Substitutions in an antibody Fv against a bacterial DUF2591 protein

The binder covered a helical surface of a bacterial DUF2591 domain-containing protein, where aromatic and aliphatic side chains lay beside lysines and glutamates. Every structure and outcome described here was predicted by a model, and none was measured.

Target: MNIEKSLKDIRIACKIADWFSIEQNVDYDFDISLGVLFAEGRMVFYNGNILEFTESITPDRIKYRYHYMTADCDLIFRYDNVPHHSEISTFPDHKHFPEKIIESNPVNIKEIIEEIIESLLAGST

Starting Fv, numbered sequentially along each chain: VH: QVQLVQSGAEVKKPGASVKVSCKASGYTKDESWFGWFRQAPGQGLEWIGDIDLGNGETNYNEIFKGKATMTADTSTNTAYMELSSLRSEDTAVYYCSRKKYLSRYAYWGQGTLVTVSS VL: DIQMTQRPDSLSASVGDRVTMSCKSSQSRGNVVLLQVGLTWYQQKPGQPPKLLIYWAIVQGSGVPDRFSGSGSGTDFTFTISSLQPEDIATYYCQNYINDRVTFGQGTKVEIK

The first mutant changed heavy tyrosine 101 to leucine, light valine 33 to asparagine, light tyrosine 55 to leucine and light glutamine 60 to isoleucine. Tyr101 in CDR-H3 had touched target Glu118, and Val33 in CDR-L1 target Trp19 and Phe20. Framework Tyr55 and CDR-L2 Gln60 had hydrogen-bonded to target Glu114 and Lys8, respectively. With these substitutions, predicted affinity fell sharply. No reliable pose emerged, perhaps because the aliphatic replacements could form neither hydrogen bond.

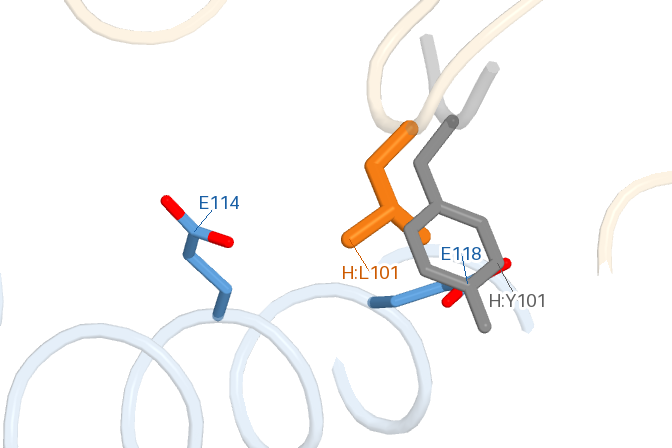
Heavy tyrosine 101 to leucine near Glu114 and Glu118, with the old side chain gray, the new one orange and target residues blue. Only one of the repeated predictions is pictured each time, with dashes for its possible hydrogen bonds; only those that persist from model to model count as bonds in the text.

The next mutant changed heavy tyrosine 101 to proline and, in the light chain, glutamine 36 to tryptophan, tryptophan 56 to tyrosine and glutamine 60 to tyrosine. Gln36 in CDR-L1 had rested on target Trp19, while Trp56 in CDR-L2 spanned target Ile16, Glu114, Ile117 and Glu118. This binder was predicted to grip far worse and could not be placed confidently. A smaller ring at 56 may have covered that patch poorly.

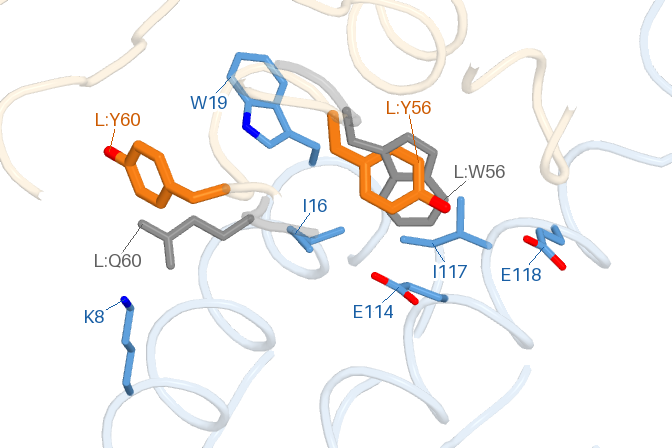
Light tryptophan 56 and glutamine 60, each to tyrosine, with target Lys8, Ile16, Trp19, Glu114, Ile117 and Glu118.

Heavy tyrosine 101 to asparagine and leucine 102 to valine were then combined with light leucine 34 to arginine and valine 59 to threonine. Leu102 had packed against target Leu121, which Leu34 only grazed, and Val59 had met target Ile12 and Lys110. The set greatly weakened computed affinity and left the pose uncertain. Added polarity beside hydrophobic residues was one possible cause.

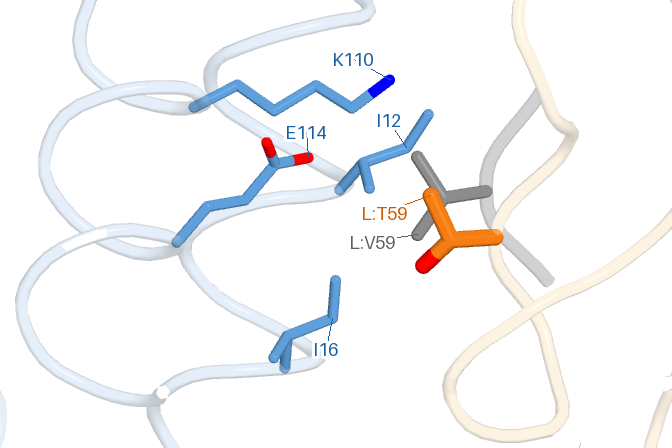
Light valine 59 to threonine, with target Ile12, Ile16, Lys110 and Glu114.

Another mutant changed light valine 33 to isoleucine, leucine 34 to valine, valine 37 to isoleucine and tyrosine 55 to leucine. Val37 in CDR-L1 had contacted target Trp19, Phe20 and Leu121. Carrying these, the binder was expected to attach much less firmly, and no dependable pose was found. Three substitutions were conservative, casting suspicion on the removal of the Tyr55 hydroxyl, although crowding was also possible.

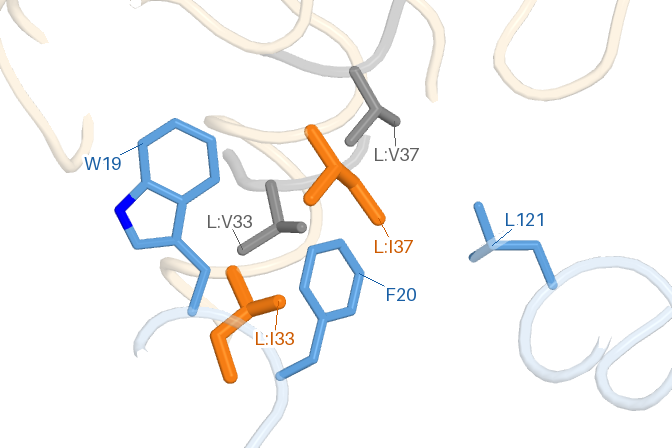
Light valines 33 and 37, each to isoleucine, with target Trp19, Phe20 and Leu121.

Next, heavy tyrosine 101 to glycine accompanied light arginine 29 to asparagine, valine 33 to proline and glutamine 36 to leucine. Of the old residues, only Arg29 in CDR-L1 had lacked a steady contact. The combination strengthened predicted binding and became the parent sequence, the basis for further substitutions. Gly101 hardly reached target Glu118, and Asn29 stayed clear. Pro33 lay against target Trp19 and Phe20, and Leu36 against Trp19. Proline may have stiffened the loop and leucine suited the indole ring, but their effects were not separated.

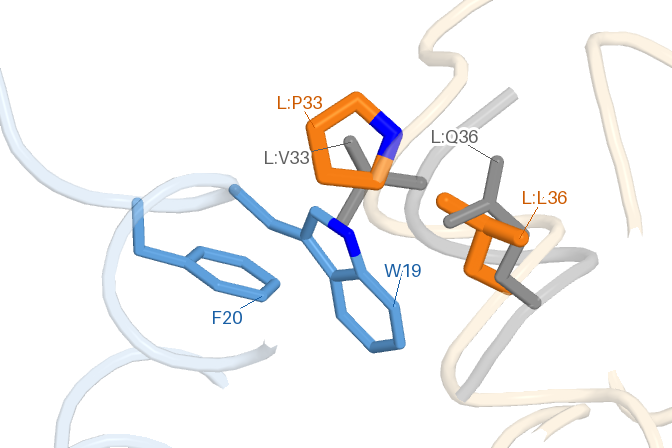
Light valine 33 to proline and glutamine 36 to leucine, with target Trp19 and Phe20.

In the light chain, proline 33 to valine, leucine 36 to lysine, isoleucine 58 to glutamine and glutamine 60 to aspartate followed. Ile58 in CDR-L2 had nestled among target Ile12, Lys15, Ile16 and Trp19, and Gln60 still bonded to Lys8. This sequence bound far more loosely in the model, without a convincing pose. Polar glutamine plausibly suited the largely nonpolar site at 58 poorly.

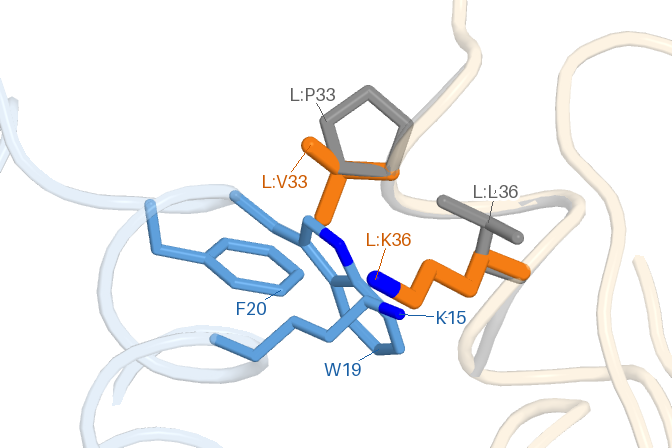
Light proline 33 to valine and leucine 36 to lysine, laid onto the parent's pose, with target Lys15, Trp19 and Phe20.

Heavy glycine 101 to lysine was tried with light leucine 36 to glutamate, tryptophan 56 to phenylalanine and isoleucine 58 to arginine. The three light residues had together covered the surface from target Trp19 to Glu118. Predicted affinity dropped steeply, and the pose was unresolved. The smaller ring at 56, or a positive charge near target Lys15, could have contributed.

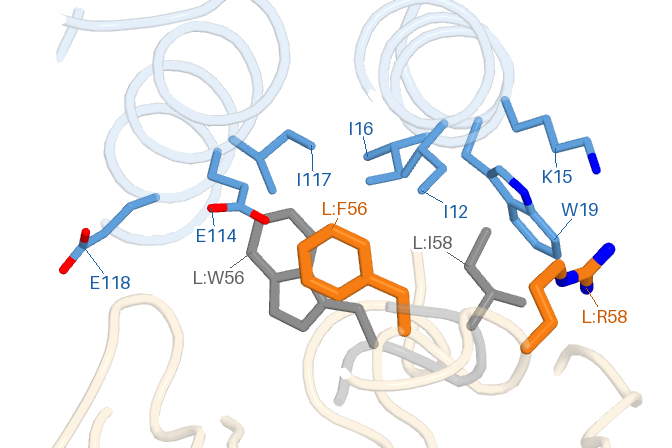
Light tryptophan 56 to phenylalanine and isoleucine 58 to arginine, with target residues including Lys15, Ile16, Trp19 and Ile117.

Light leucine 36 to glycine, made alone, removed a side chain lying on target Trp19. With it, the modelled grip was far worse. Gly36 scarcely met the ring, and a new contact between light Leu34 and target Phe20 did not compensate. The position apparently needed a side chain to cover the indole or steady the loop.

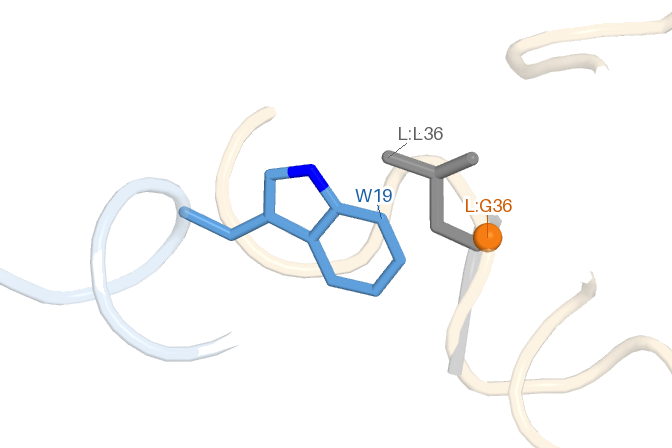
Light leucine 36 to glycine, with target Trp19.

Heavy serine 103 to phenylalanine altered a CDR-H3 residue with no stable target contact. It improved predicted affinity and entered the parent sequence. Phe103 packed against target Leu121, as light Leu34 now did, while light Val37 lost that contact. Heavy Leu102 also reached target Glu118, and light Trp56 reached Trp19. Burying more of the hydrophobic Leu121 probably explained the gain.

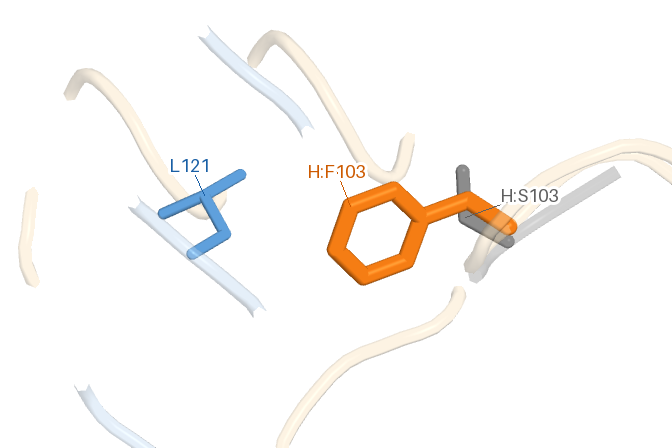
Heavy serine 103 to phenylalanine, with target Leu121.

Heavy phenylalanine 103 to tryptophan was then joined by light proline 33 to serine, leucine 34 to isoleucine and leucine 36 to glycine. The old residues had covered target Leu121, Trp19 and Phe20. Carrying these, the binder was predicted to attach far less firmly. Trp103 and Ile34 held Leu121, and light Val59 gained target Ile16, but Ser33 and Gly36 only brushed the aromatic patch and light Trp56 left Trp19. Uncovering that patch was the likely cost, as with Gly36 alone.

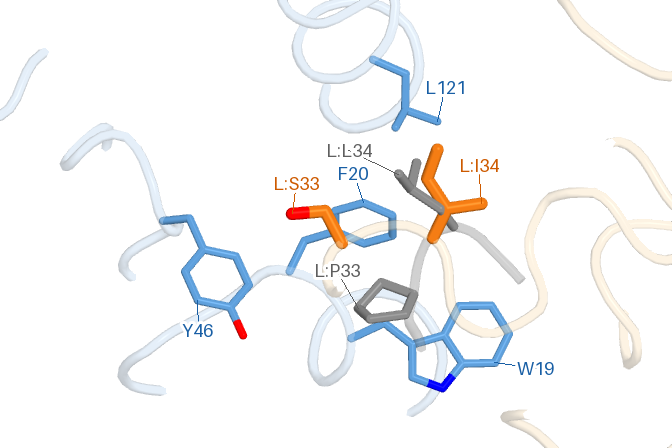
Light proline 33 to serine and leucine 34 to isoleucine, the old binder laid onto the new pose, with target Trp19, Phe20, Tyr46 and Leu121.

Heavy arginine 104 to glutamate reversed a CDR-H3 charge that had lightly touched target Glu114 and Glu118. It left computed binding about the same and was not kept. Glu104 sat near the like-charged Glu118, and light Trp56 lost target Trp19. These contacts did not explain the tolerance.

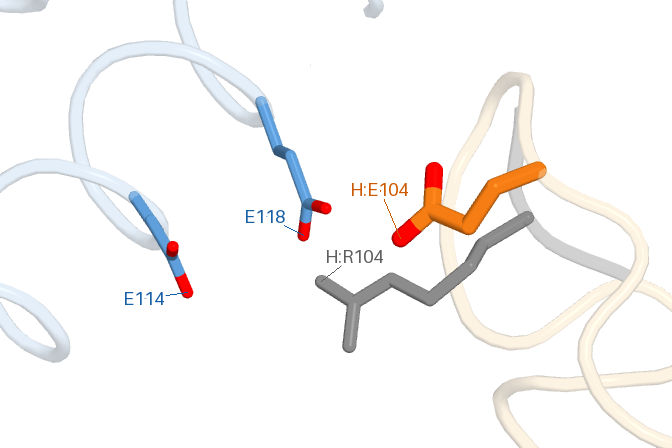
Heavy arginine 104 to glutamate, with target Glu114 and Glu118.

Light asparagine 29 to arginine restored the starting residue at a position away from the target. This sequence bound with essentially unchanged tightness in the model, and the parent retained Asn29. Arg29 made no lasting contact either, suggesting that this position had added little to the earlier gain.

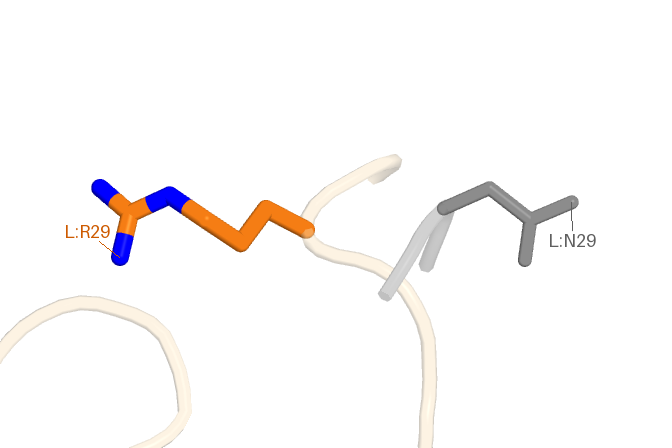
Light asparagine 29 to arginine, the old binder laid onto the new pose, with no target residue close enough to draw.

Heavy glycine 101 to histidine was combined with light leucine 36 to tyrosine, valine 37 to leucine and tyrosine 55 to glutamine. Gly101 had skimmed target Glu118, Leu36 and Val37 had lain on the aromatic patch, and Tyr55 had bonded to Glu114. Expected affinity decreased greatly, and no trustworthy pose remained. Extra bulk or the loss of Tyr55 may have been responsible.

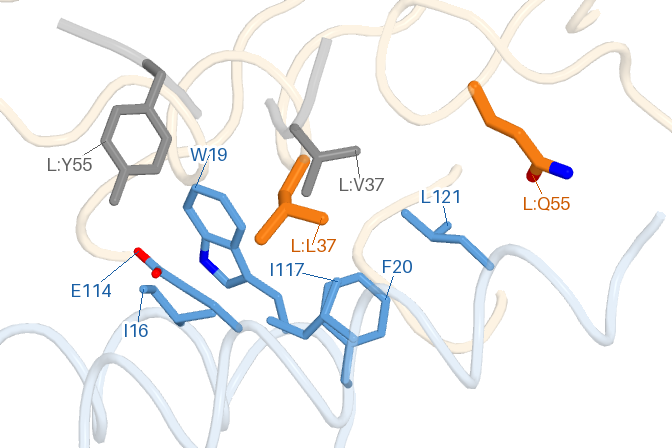
Light valine 37 to leucine and tyrosine 55 to glutamine, with target residues including Trp19, Phe20, Glu114 and Leu121.

A further mutant changed heavy leucine 102 to arginine and light glycine 30 to valine, leucine 36 to lysine and tyrosine 97 to leucine. Leu102 had touched target Glu118, Leu121 and Ala122, and Leu36 target Trp19; Gly30 in CDR-L1 and Tyr97 in CDR-L3 had no steady contact. This binder was predicted to grip better and became the parent sequence. Arg102 hydrogen-bonded through its backbone to target Glu118 and also bonded to the backbone of Leu121. Lys36 stayed on Trp19, presumably through its long hydrocarbon stem, so it was unlikely to have caused its earlier mutant's loss alone. Heavy Phe103 gained Glu118, light Val37 regained Leu121, and Val30 and Leu97 stayed clear. The hydrogen bonds may have helped, but no substitution was isolated.

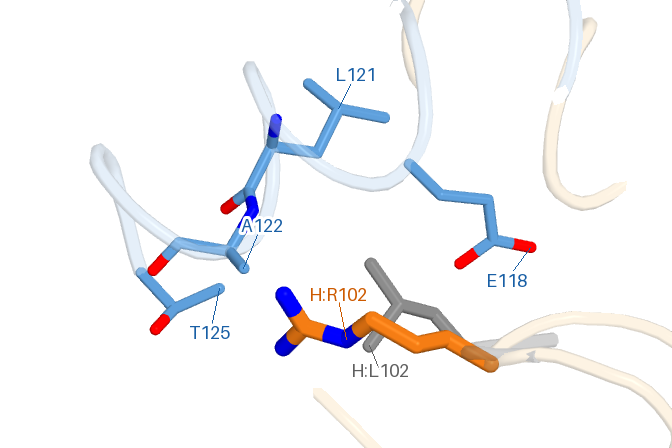
Heavy leucine 102 to arginine, with target Glu118, Leu121, Ala122 and Thr125.

This was the best design, with a confidently modelled interface and far stronger predicted binding than the start: VH: QVQLVQSGAEVKKPGASVKVSCKASGYTKDESWFGWFRQAPGQGLEWIGDIDLGNGETNYNEIFKGKATMTADTSTNTAYMELSSLRSEDTAVYYCSRKKGRFRYAYWGQGTLVTVSS VL: DIQMTQRPDSLSASVGDRVTMSCKSSQSNVNVPLLKVGLTWYQQKPGQPPKLLIYWAIVQGSGVPDRFSGSGSGTDFTFTISSLQPEDIATYYCQNLINDRVTFGQGTKVEIK

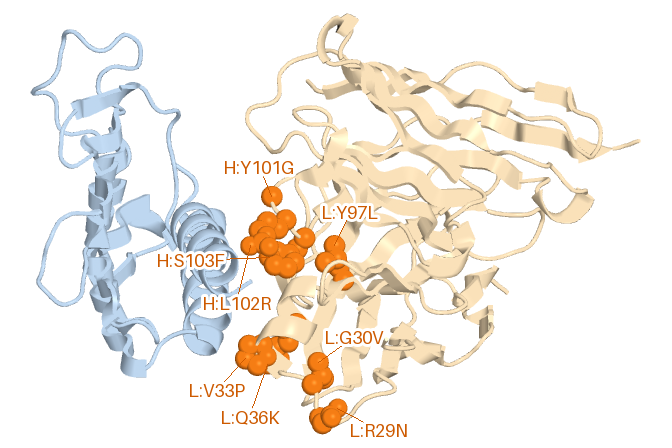
The final complex, target pale blue and binder pale orange, with side chains that differ from the start as orange spheres.

The predictions favored covering target Trp19 and Phe20 with compact nonpolar residues at light 33 and 37 and a substantial side chain, such as leucine or lysine, at light 36. They also favored phenylalanine at heavy 103 against target Leu121 and, within combinations, glycine at heavy 101 and arginine at heavy 102. Light Trp56, Ile58 and Val59 supplied further packing. Light Tyr55 hydrogen-bonded to target Glu114, while light Gln60 and Asp66 held Lys8. Heavy Arg104 formed a salt bridge with Glu114 in the final model, though its charge had earlier mattered little. Glycine at light 36 was the clearest thing to avoid. Replacing light 55, 56, 58 or 60 was also disfavored, although those positions were only ever changed alongside others.